The target was a bacterial glutaredoxin, a small thiol–disulfide redox protein. The site bound by the antibody Fv spanned several loops and the helices and strand beside them.

Target sequence: MNHIEIYSTNQCPWCNRAKSLLQAKGLDYEEIDVSSDQARLVEMVERSGRRTVPQIFIDDIAIGGFNELSKLDLSEIKAKKSANDTHY

Starting Fv: VH: EVQLVESGGGLVQPGGSLRLSCAASGFTLSYNAIHWVRQAPGKGLEWVASIATSAGSTSYADSVKGRFTISADTSKNTAYLQMNSLRAEDTAVYYCARPNVDDDEIILQSIGALGYWGQGTLVTVSS VL: DIQMTQSPSSLSASVGDRVTITCRASQSISRWLAWYQQKPGKAPKLLIYSVDNLQSGVPSRFSGSRSGTDFTLTISSLQPEDFATYYCQQDDSNPNTFGQGTKVEIK

This is the structural model for those sequences.
């Protein structure tokens, strides 16, 4: 059970490559576009410590950018869509 | 290997102009930023200007606004500092520098800690 | 503009000494503080970024810390190659600003 987030902009070749890699593996992800959303840009910086895109998170763990993602064994990763919440 | 090489320094009279070049190799300017930092003889470091080409942003120190213009030619992988209306206090070694970002990252702002520096080029403004 | 006040302006130390250099920002800069080393005739070299992250290739005897708007560079055991001038820089916002520098000299 995994939640994948990508911070991106509209014109970012490395963001596109990261999204394509995840799509080729059948993995869903949430894309967070920071090009016109200052609050999401601030959020990205706070979580990653970086002021660049892409910034990729798997289960709230900072992966980094495309190079780091491409080195992971993504066959062990499952899309977050299957996750169930527990409430009390 | 990331390298930055400055050129275009020299002796110029007050009121004159010079254009400095910062030739970049080992990375692509299109997704990065270049900063100019100067150091007057025997003095500390002074930030001058920066450009981030993908963000389309430029910034200048107050001491140079209206006189200096930073630009980039991504087809030549080179940044420039056009210096006009030069004054004696502009005498310094001028360094170009680049943020410490990875080659798969896109700079969103023309700010950042400067991980890569050229060797500098001397500008002397003297009558 | 954000002023960076660095102290001391110079110090004398022996090999093996613990050296501490401080830098104070005139306003909050969050964690966006870097430290540089410069030797005569050479370009500055980035040591530490974002307060406490060592740049690749920088020895572990260098460390950084923050308390509010006060920032500290520490060299735990000074080596012969560490005699140089050190600068802090805020990179929170433009215009970027450097401290005035601290010259570390051989006692």
């Amino acid at each position: 059970m995994n939640h994948i987030e990508i911070y991106s902009t509209n014109q970012c070749p490395w963001c596109n490559r990261a999204k394509s890699l995840l799509q080729a593996k059948g993995l869903d992800y949430e894309e967070i576009d920071v090009s016109s959303d200052q609050a999401r840009l601030v959020e990205m910086v706070e979580r990653s410590g970086r002021r660049t895109v892409p910034q990729i998170f798997i289960d709230d763990i900072a992966i980094g950018g495309f190079n780091e993602l491409s080195k992971l064994d993504l066959s062990e990763i499952k899309a977050k869509k299957s996750a169930n919440d527990t409430h009390y | 290997e990331v390298q930055l090489v400055e050129s275009g320094g020299g002796l110029v009279q007050p009121g004159g102009s010079l254009r400095l070049s910062c030739a970049a190799s080992g990375f692509t300017l299109s997704y990065n930023a270049i900063h100019w930092v100067r150091q007057a003889p025997g003095k500390g470091l002074e930030w001058v200007a920066s450009i981030a080409t993908s963000a389309g942003s430029t910034s200048y120190a107050d001491s140079v606004k209206g006189r200096f213009t930073i630009s980039a030619d991504t087809s030549k992988n080179t940044a420039y500092l056009q210096m006009n209306s030069l004054r004696a206090e502009d005498t310094a070694v001028y360094y170009c520098a680049r943020p410490n970002v990875d080659d798969d990252e896109i700079i969103l702002q023309s700010i950042g800690a400067l991980g890569y520096w050229g060797q500098g080029t001397l500008v002397t403004v003297s009558s | 503009d954000i002023q960076m006040t660095q102290s001391p302006s110079s110090l004398s130390a022996s090999v093996g000494d613990r050296v501490t250099i401080t830098c104070r920002a005139s306003q909050s800069i969050s964690r966006w503080l870097a430290w540089y080393q410069q030797k005569p005739g050479k370009a500055p070299k980035l040591l530490i970024y974002s307060v406490d992250n060592l740049q690749s290739g920088v020895p572990s005897r260098f460390s950084g810390s923050r308390s509010g708007t006060d920032f500290t560079l520490t060299i735990s055991s000074l080596q012969p190659e560490d005699f140089a001038t050190y600068y802090c820089q805020q990179d929170d916002s433009n215009p970027n600003t450097f401290g005035q520098g601290t010259k570390v000299e051989i006692k």

All structures and binding changes described here were predicted by computation, and none was observed experimentally. Numbering is sequential along each chain. Binder residues are marked HC (heavy chain) or LC (light chain), and unmarked residues belong to the target.

The starting design, which served as the first lead, bound mainly through CDR-H3. This loop ran from Trp14 and Asn67 past Cys12 to the Arg50–Val53 segment, where the light chain also met Arg51.

The first variant was HC Ile107→Glu + HC Gly112→Gln + LC Asp92→Asn. HC Ile107 had grazed Thr52, and the other two had grazed Arg51. Predicted binding was weaker than that of the current lead. No reliable pose emerged, so the cause remained open.

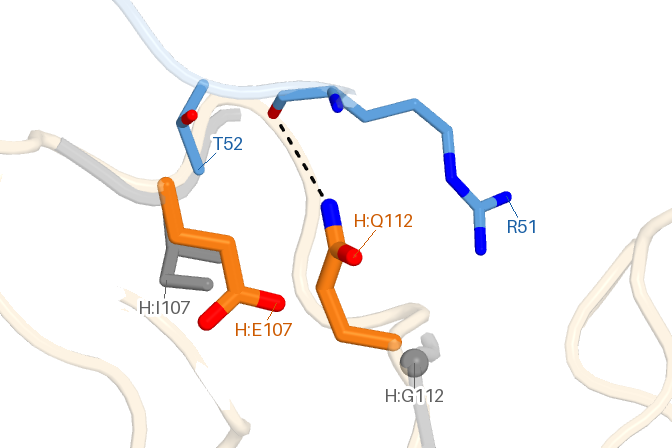
HC Gly112→Gln and HC Ile107→Glu near Arg51 and Thr52, with old side chains gray, new ones orange and target residues blue. Dashes in these pictures mark polar contacts in a single prediction; the discussion ignores those that don't recur across predictions.

In HC Gln109→Ala + LC Trp32→Asp + LC Asp92→Tyr, the glutamine had lacked steady contact, the tryptophan had rested against Val45 and Arg51, and the aspartate had brushed Arg51. Modelled recognition of the target was far poorer. The binding mode was uncertain, though losing the broad indole surface was a plausible cost.

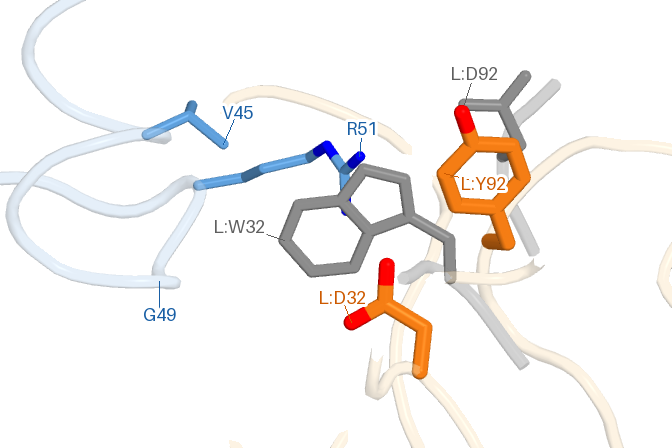
LC Trp32→Asp and LC Asp92→Tyr with Val45, Gly49 and Arg51.

HC Asn100→Glu + HC Asp104→Ile + HC Gly112→Gln + LC Arg31→Met came next. The HC Asn100 backbone had bonded to Arg50, and HC Asp104 had lain against Trp14 while hydrogen-bonding to the Phe66 and Asn67 backbone. HC Gly112 had skimmed Arg51, and LC Arg31 had no stable partner. The combination sharply lowered predicted affinity. Without a dependable pose, no single replacement could be blamed.

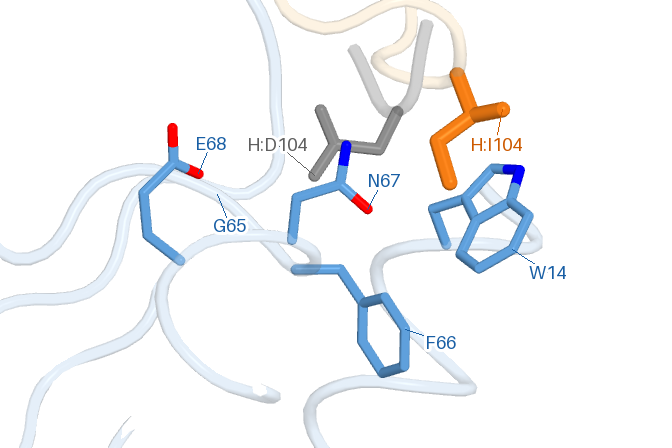
HC Asp104→Ile with Trp14 and the Gly65–Glu68 stretch.

HC Ile106→Val shortened a side chain that had packed against Cys12 and Val53, at a position paired with Val53 by a backbone hydrogen bond. The modelled interface was plausibly more stable, and this variant became the current lead. Valine kept the same contacts, so they did not explain the gain. A smaller β-branched residue may simply have fitted more easily.

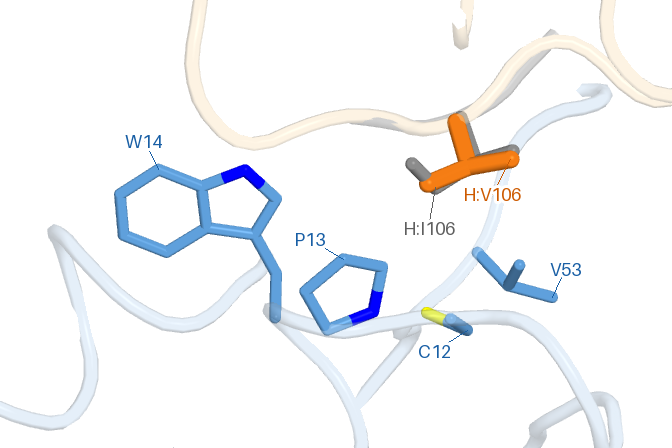
HC Ile106→Val with Cys12, Pro13, Trp14 and Val53.

HC Tyr31→Arg + LC Asp91→Thr + LC Asp92→Pro altered a ring lying on Pro13, a salt bridge to Arg51 and a marginal contact with that arginine, respectively. Binding was predicted to be much poorer, and the Fv could not be placed with confidence. Lost ring packing, lost charge pairing or a proline-constrained CDR-L3 could each have contributed.

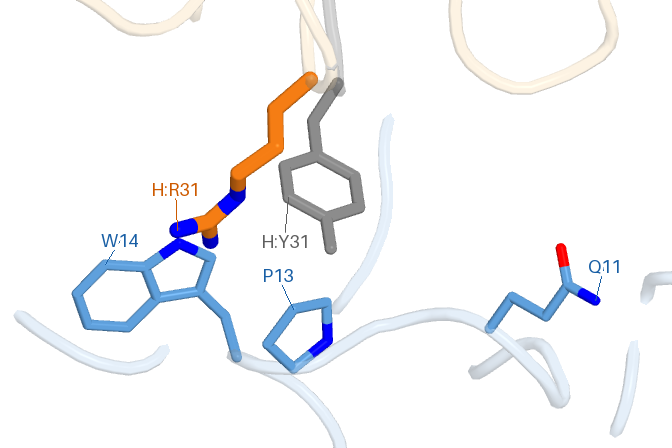
HC Tyr31→Arg, superposed on the earlier pose, with Gln11, Pro13 and Trp14.

In HC Asp103→Leu + HC Glu105→Asp + LC Trp32→Tyr, HC Asp103 had hydrogen-bonded to Trp14 and Asn67. HC Glu105 had formed a salt bridge with Arg50 and a hydrogen bond with Thr52, and LC Trp32 had covered Val45 and Arg51. Relative to the current lead, computed affinity fell steeply. No trustworthy pose was obtained, but the shorter acid may have failed to reach its partners.

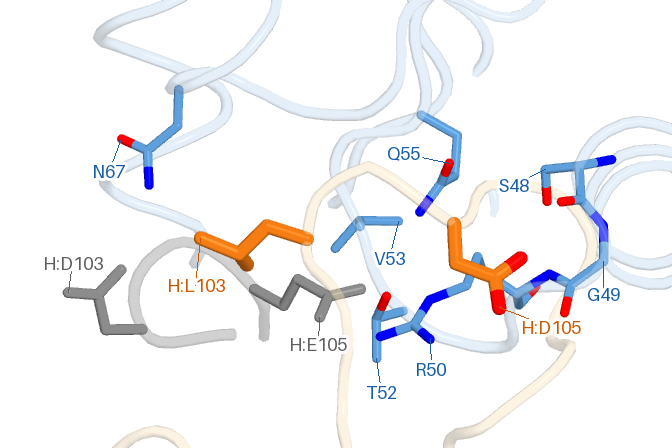
HC Glu105→Asp and HC Asp103→Leu, superposed on the earlier pose, with Arg50, Thr52, Gln55 and Asn67.

The next variant was HC Pro99→Asp + HC Asp104→Gly + HC Ile107→Val. The proline had made no steady contact, and the isoleucine had only grazed Thr52. HC Asp104 had engaged Trp14, Phe66 and Asn67 but sat near the like-charged Glu68. Predicted binding was stronger, and all three replacements entered the current lead. HC Gly104 made a backbone hydrogen bond with Phe66, HC Tyr31 gained Trp14, and HC Asp102 was no longer close to Glu68. Relief of charge repulsion was a likely contributor, although no replacement was tested alone.

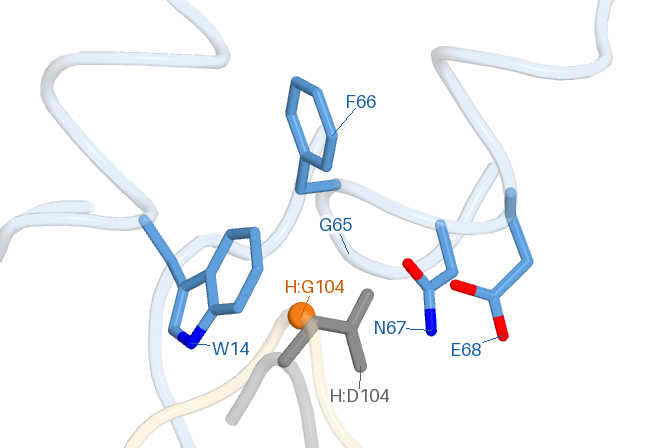
HC Asp104→Gly with Trp14, Phe66, Asn67 and Glu68.

HC Asp103→Glu + HC Leu108→Arg + HC Gly112→Ser changed a residue whose backbone had bonded to Asn67, a leucine set against Thr9 and Val53, and a glycine at the edge of Arg51. Predicted recognition was much worse, with no credible pose. An arginine would probably have been ill suited to the leucine's largely nonpolar surroundings, particularly with Arg51 nearby.

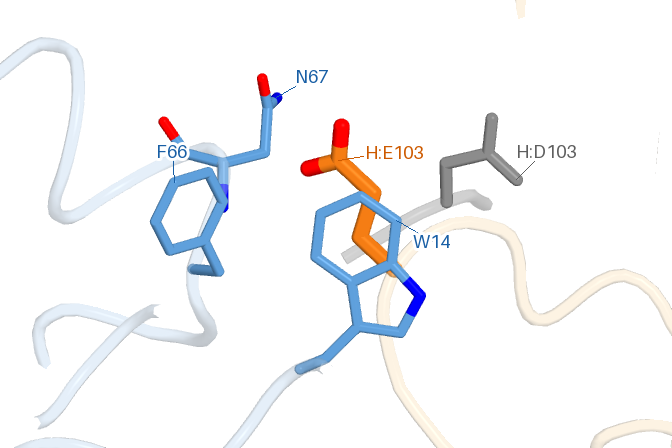
HC Asp103→Glu with Trp14, Phe66 and Asn67.

In HC Tyr31→Gln + HC Val101→Pro + HC Glu105→Trp, the tyrosine had covered Pro13 and Trp14, and the valine had touched Thr52. The glutamate had linked Arg50, Thr52 and Gln55. These replacements greatly reduced expected affinity and left the pose unresolved. Removing both an aromatic contact and a polar network may have been too costly.

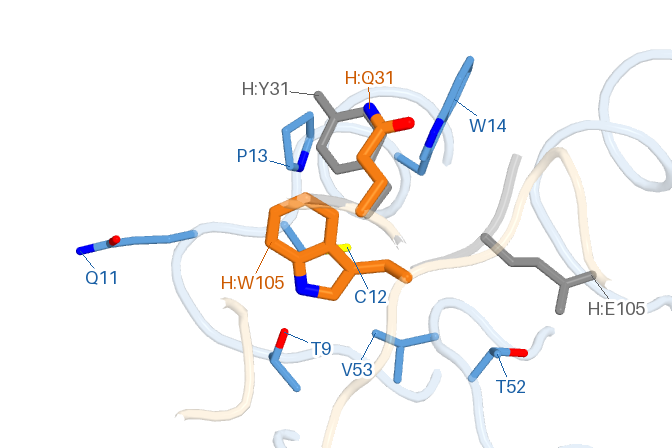
HC Glu105→Trp and HC Tyr31→Gln, superposed on the earlier pose, with Pro13, Trp14, Thr52 and Val53.

HC Leu29→Ile + HC Asn100→Tyr + HC Ile111→Gly + LC Asp91→Tyr involved two positions then without steady contacts, an isoleucine brushing Arg51, and the aspartate salt-bridged to it. The interface was predicted to be far less stable. LC Tyr91 kept the backbone hydrogen bond to Arg51 but offered no side-chain bond, and HC Gly111 lost contact. Poorer enclosure of Arg51 was a possible explanation.

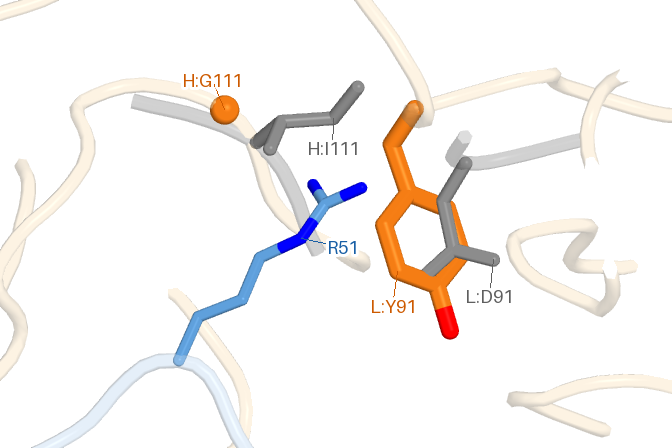
LC Asp91→Tyr and HC Ile111→Gly with Arg51.

HC Ile111→Leu was a single replacement of the isoleucine that had lightly touched Arg51. Binding was expected to be comparable, and the current lead was retained. Leucine packed more fully against the arginine, but this apparently added little by itself.

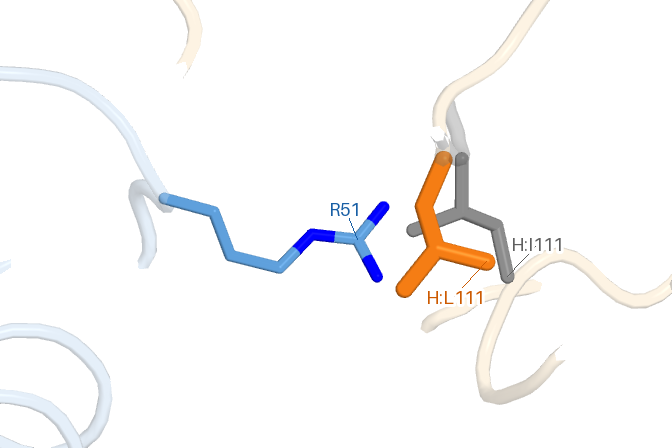
HC Ile111→Leu with Arg51.

HC Ser54→His enlarged a CDR-H2 residue that had made no steady contact. Computed affinity stayed near that of the current lead, and the replacement was not kept. The histidine hydrogen-bonded to Thr9 and lay against Cys12. The cost of desolvating these polar groups may have offset the new contacts.

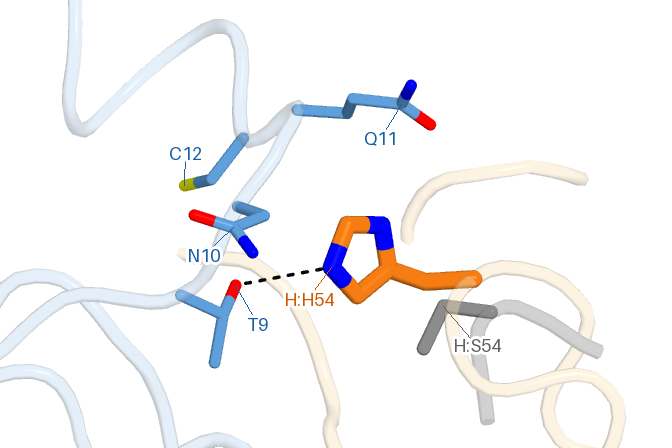
HC Ser54→His with the Thr9–Cys12 stretch.

In HC Leu108→Val + HC Ile111→Leu + LC Asp91→Asn + LC Asp92→Tyr, the leucine had contacted Thr9 and Val53. LC Asp91 had been salt-bridged to Arg51, which the other two residues had merely skimmed. Predicted binding was stronger, and this variant became the current lead. HC Val108 settled against Val34, Leu41 and Val53 and made a backbone hydrogen bond with Arg51. That arginine also packed against HC Leu111 and hydrogen-bonded to LC Asn91, the LC Tyr92 backbone and HC Gln109. Neutral bonds and added nonpolar packing seemed to outweigh the lost salt bridge and lost bonds to Phe66 and Asn67. The credit could not be divided, although HC Ile111→Leu alone had been neutral.

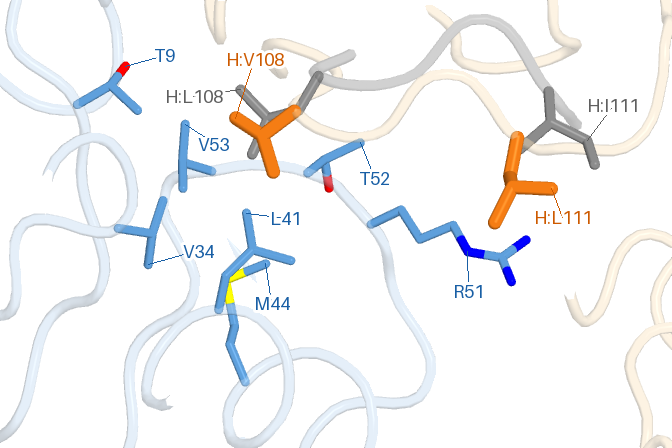
HC Leu108→Val and HC Ile111→Leu with Val34, Leu41, Arg51 and Val53.

HC Tyr31→Ala + HC Val107→Tyr + HC Val108→Asp + HC Leu111→Ala followed. These positions had, in order, covered Pro13 and Trp14, grazed Arg51 and Thr52, filled the patch around Leu41, and flanked Arg51. Modelled recognition was far poorer, and no pose was dependable. Truncating two packing residues and placing a carboxylate in a hydrophobic patch were all plausible liabilities.

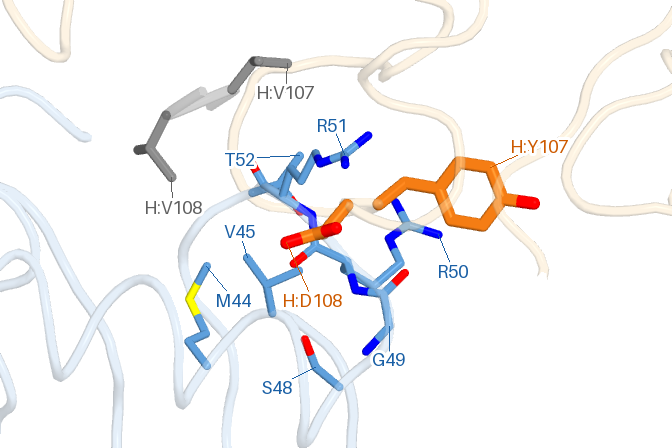
HC Val108→Asp and HC Val107→Tyr, superposed on the earlier pose, with Met44, Val45, Arg51 and Thr52.

HC Ser54→His was then made in the new lead, where the serine still lacked a steady partner. It left predicted affinity essentially unchanged and was not adopted. The histidine again reached Thr9 and Cys12, but HC Tyr31 and HC Val106 lost Trp14, and HC Val108 exchanged Val34 for Thr52. Gains and losses may have cancelled.

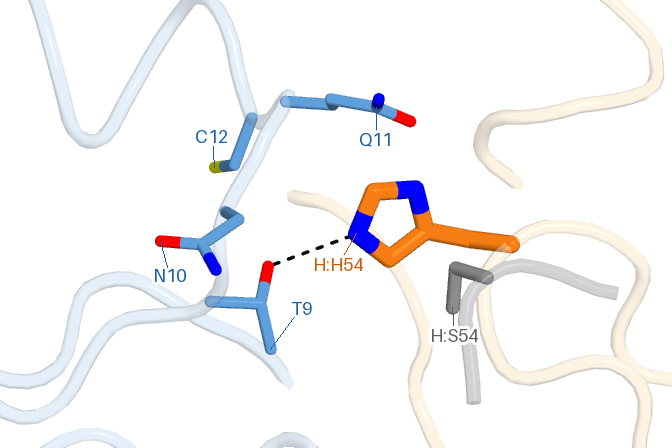
HC Ser54→His with Thr9, Asn10, Gln11 and Cys12.

In HC Val106→Ser + HC Leu111→Phe + LC Trp32→Phe, the valine had rested on Cys12 and Trp14, the leucine on Arg51, and the tryptophan on Gly49 and Arg51. The computed interface was much less stable. HC Ser106 retained only the backbone bond with Val53. LC Phe32 still reached Arg51, but HC Phe111 and HC Gln109 did not. Thinner packing at both Cys12 and Arg51 probably contributed.

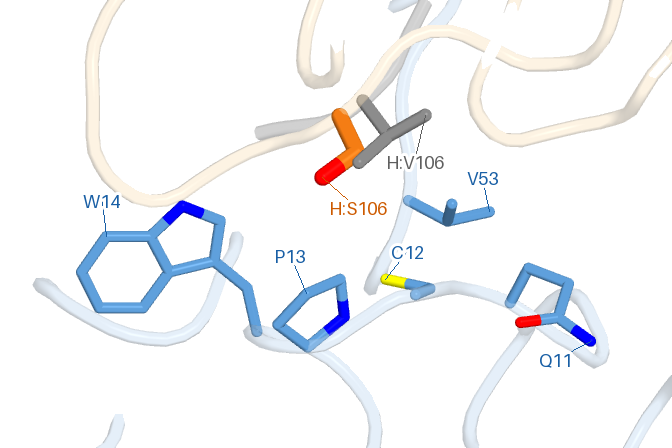
HC Val106→Ser with Cys12, Pro13, Trp14 and Val53.

HC Gly104→Val added a side chain where glycine had lightly touched Trp14, Pro54 and Asn67. Binding was predicted to be poorer, even though valine packed against Trp14 and Asn67. The loop may have needed a backbone conformation that glycine adopts more readily, which would also fit the earlier results with aspartate and isoleucine.

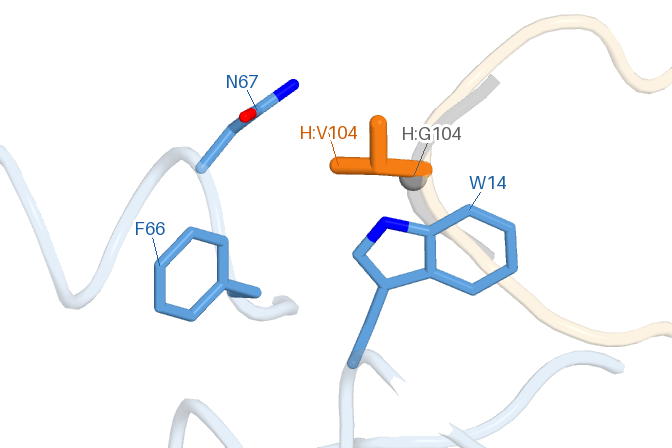
HC Gly104→Val with Trp14, Phe66 and Asn67.

LC Trp32→Glu exchanged the ring lying on Gly49 and Arg51 for an acid. Against the current lead, it lowered predicted affinity. The glutamate formed a salt bridge with Arg51, but the ring packing and the hydrogen bonds from LC Asn91 were lost. An exposed ion pair was apparently a poor substitute for them.

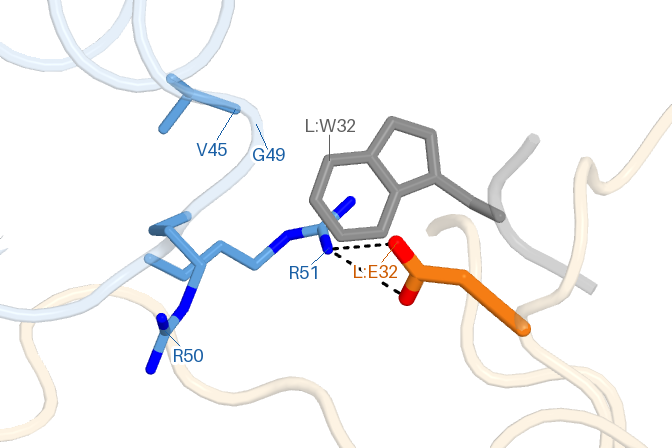
LC Trp32→Glu with Val45, Gly49, Arg50 and Arg51.

The best design overall carried HC Pro99→Asp + HC Asp104→Gly + HC Ile106→Val + HC Ile107→Val + HC Leu108→Val + HC Ile111→Leu + LC Asp91→Asn + LC Asp92→Tyr. Its interface was modelled with confidence, and its predicted binding was far stronger than that of the starting design.

Final Fv: VH: EVQLVESGGGLVQPGGSLRLSCAASGFTLSYNAIHWVRQAPGKGLEWVASIATSAGSTSYADSVKGRFTISADTSKNTAYLQMNSLRAEDTAVYYCARDNVDDGEVVVQSLGALGYWGQGTLVTVSS VL: DIQMTQSPSSLSASVGDRVTITCRASQSISRWLAWYQQKPGKAPKLLIYSVDNLQSGVPSRFSGSRSGTDFTLTISSLQPEDFATYYCQQNYSNPNTFGQGTKVEIK

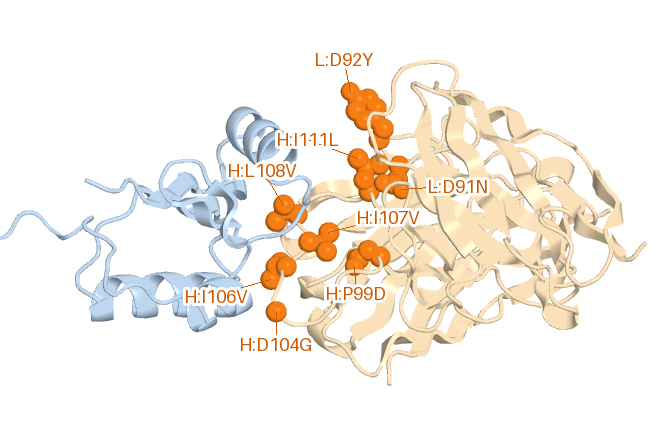
The final complex, with the target pale blue, the binder pale orange and side chains that differ from the start as orange spheres.

Taken together, the predictions favored a binder that enclosed Arg51, with tryptophan at LC 32, an aliphatic residue at HC 111, and hydrogen bonds from HC Gln109, LC Asn91 and the LC 92 backbone. They favored compact hydrophobic residues in CDR-H3: valine at HC 106 against Cys12 and Trp14, and valine at HC 108 against Val34, Leu41 and Val53, each anchored by a backbone hydrogen bond. Glycine was preferred at HC 104, near Glu68. HC Glu105 at Arg50 and Thr52, and HC Tyr31 over Pro13 and Trp14, appeared worth keeping, although both were replaced only in combinations.

The predictions disfavored an acid in place of LC Trp32 and valine at HC 104. On the less direct evidence of combined replacements, they also disfavored charge at HC 108, a polar residue at HC 106 and truncation at HC 111. Extra contacts from HC 54 brought no predicted benefit.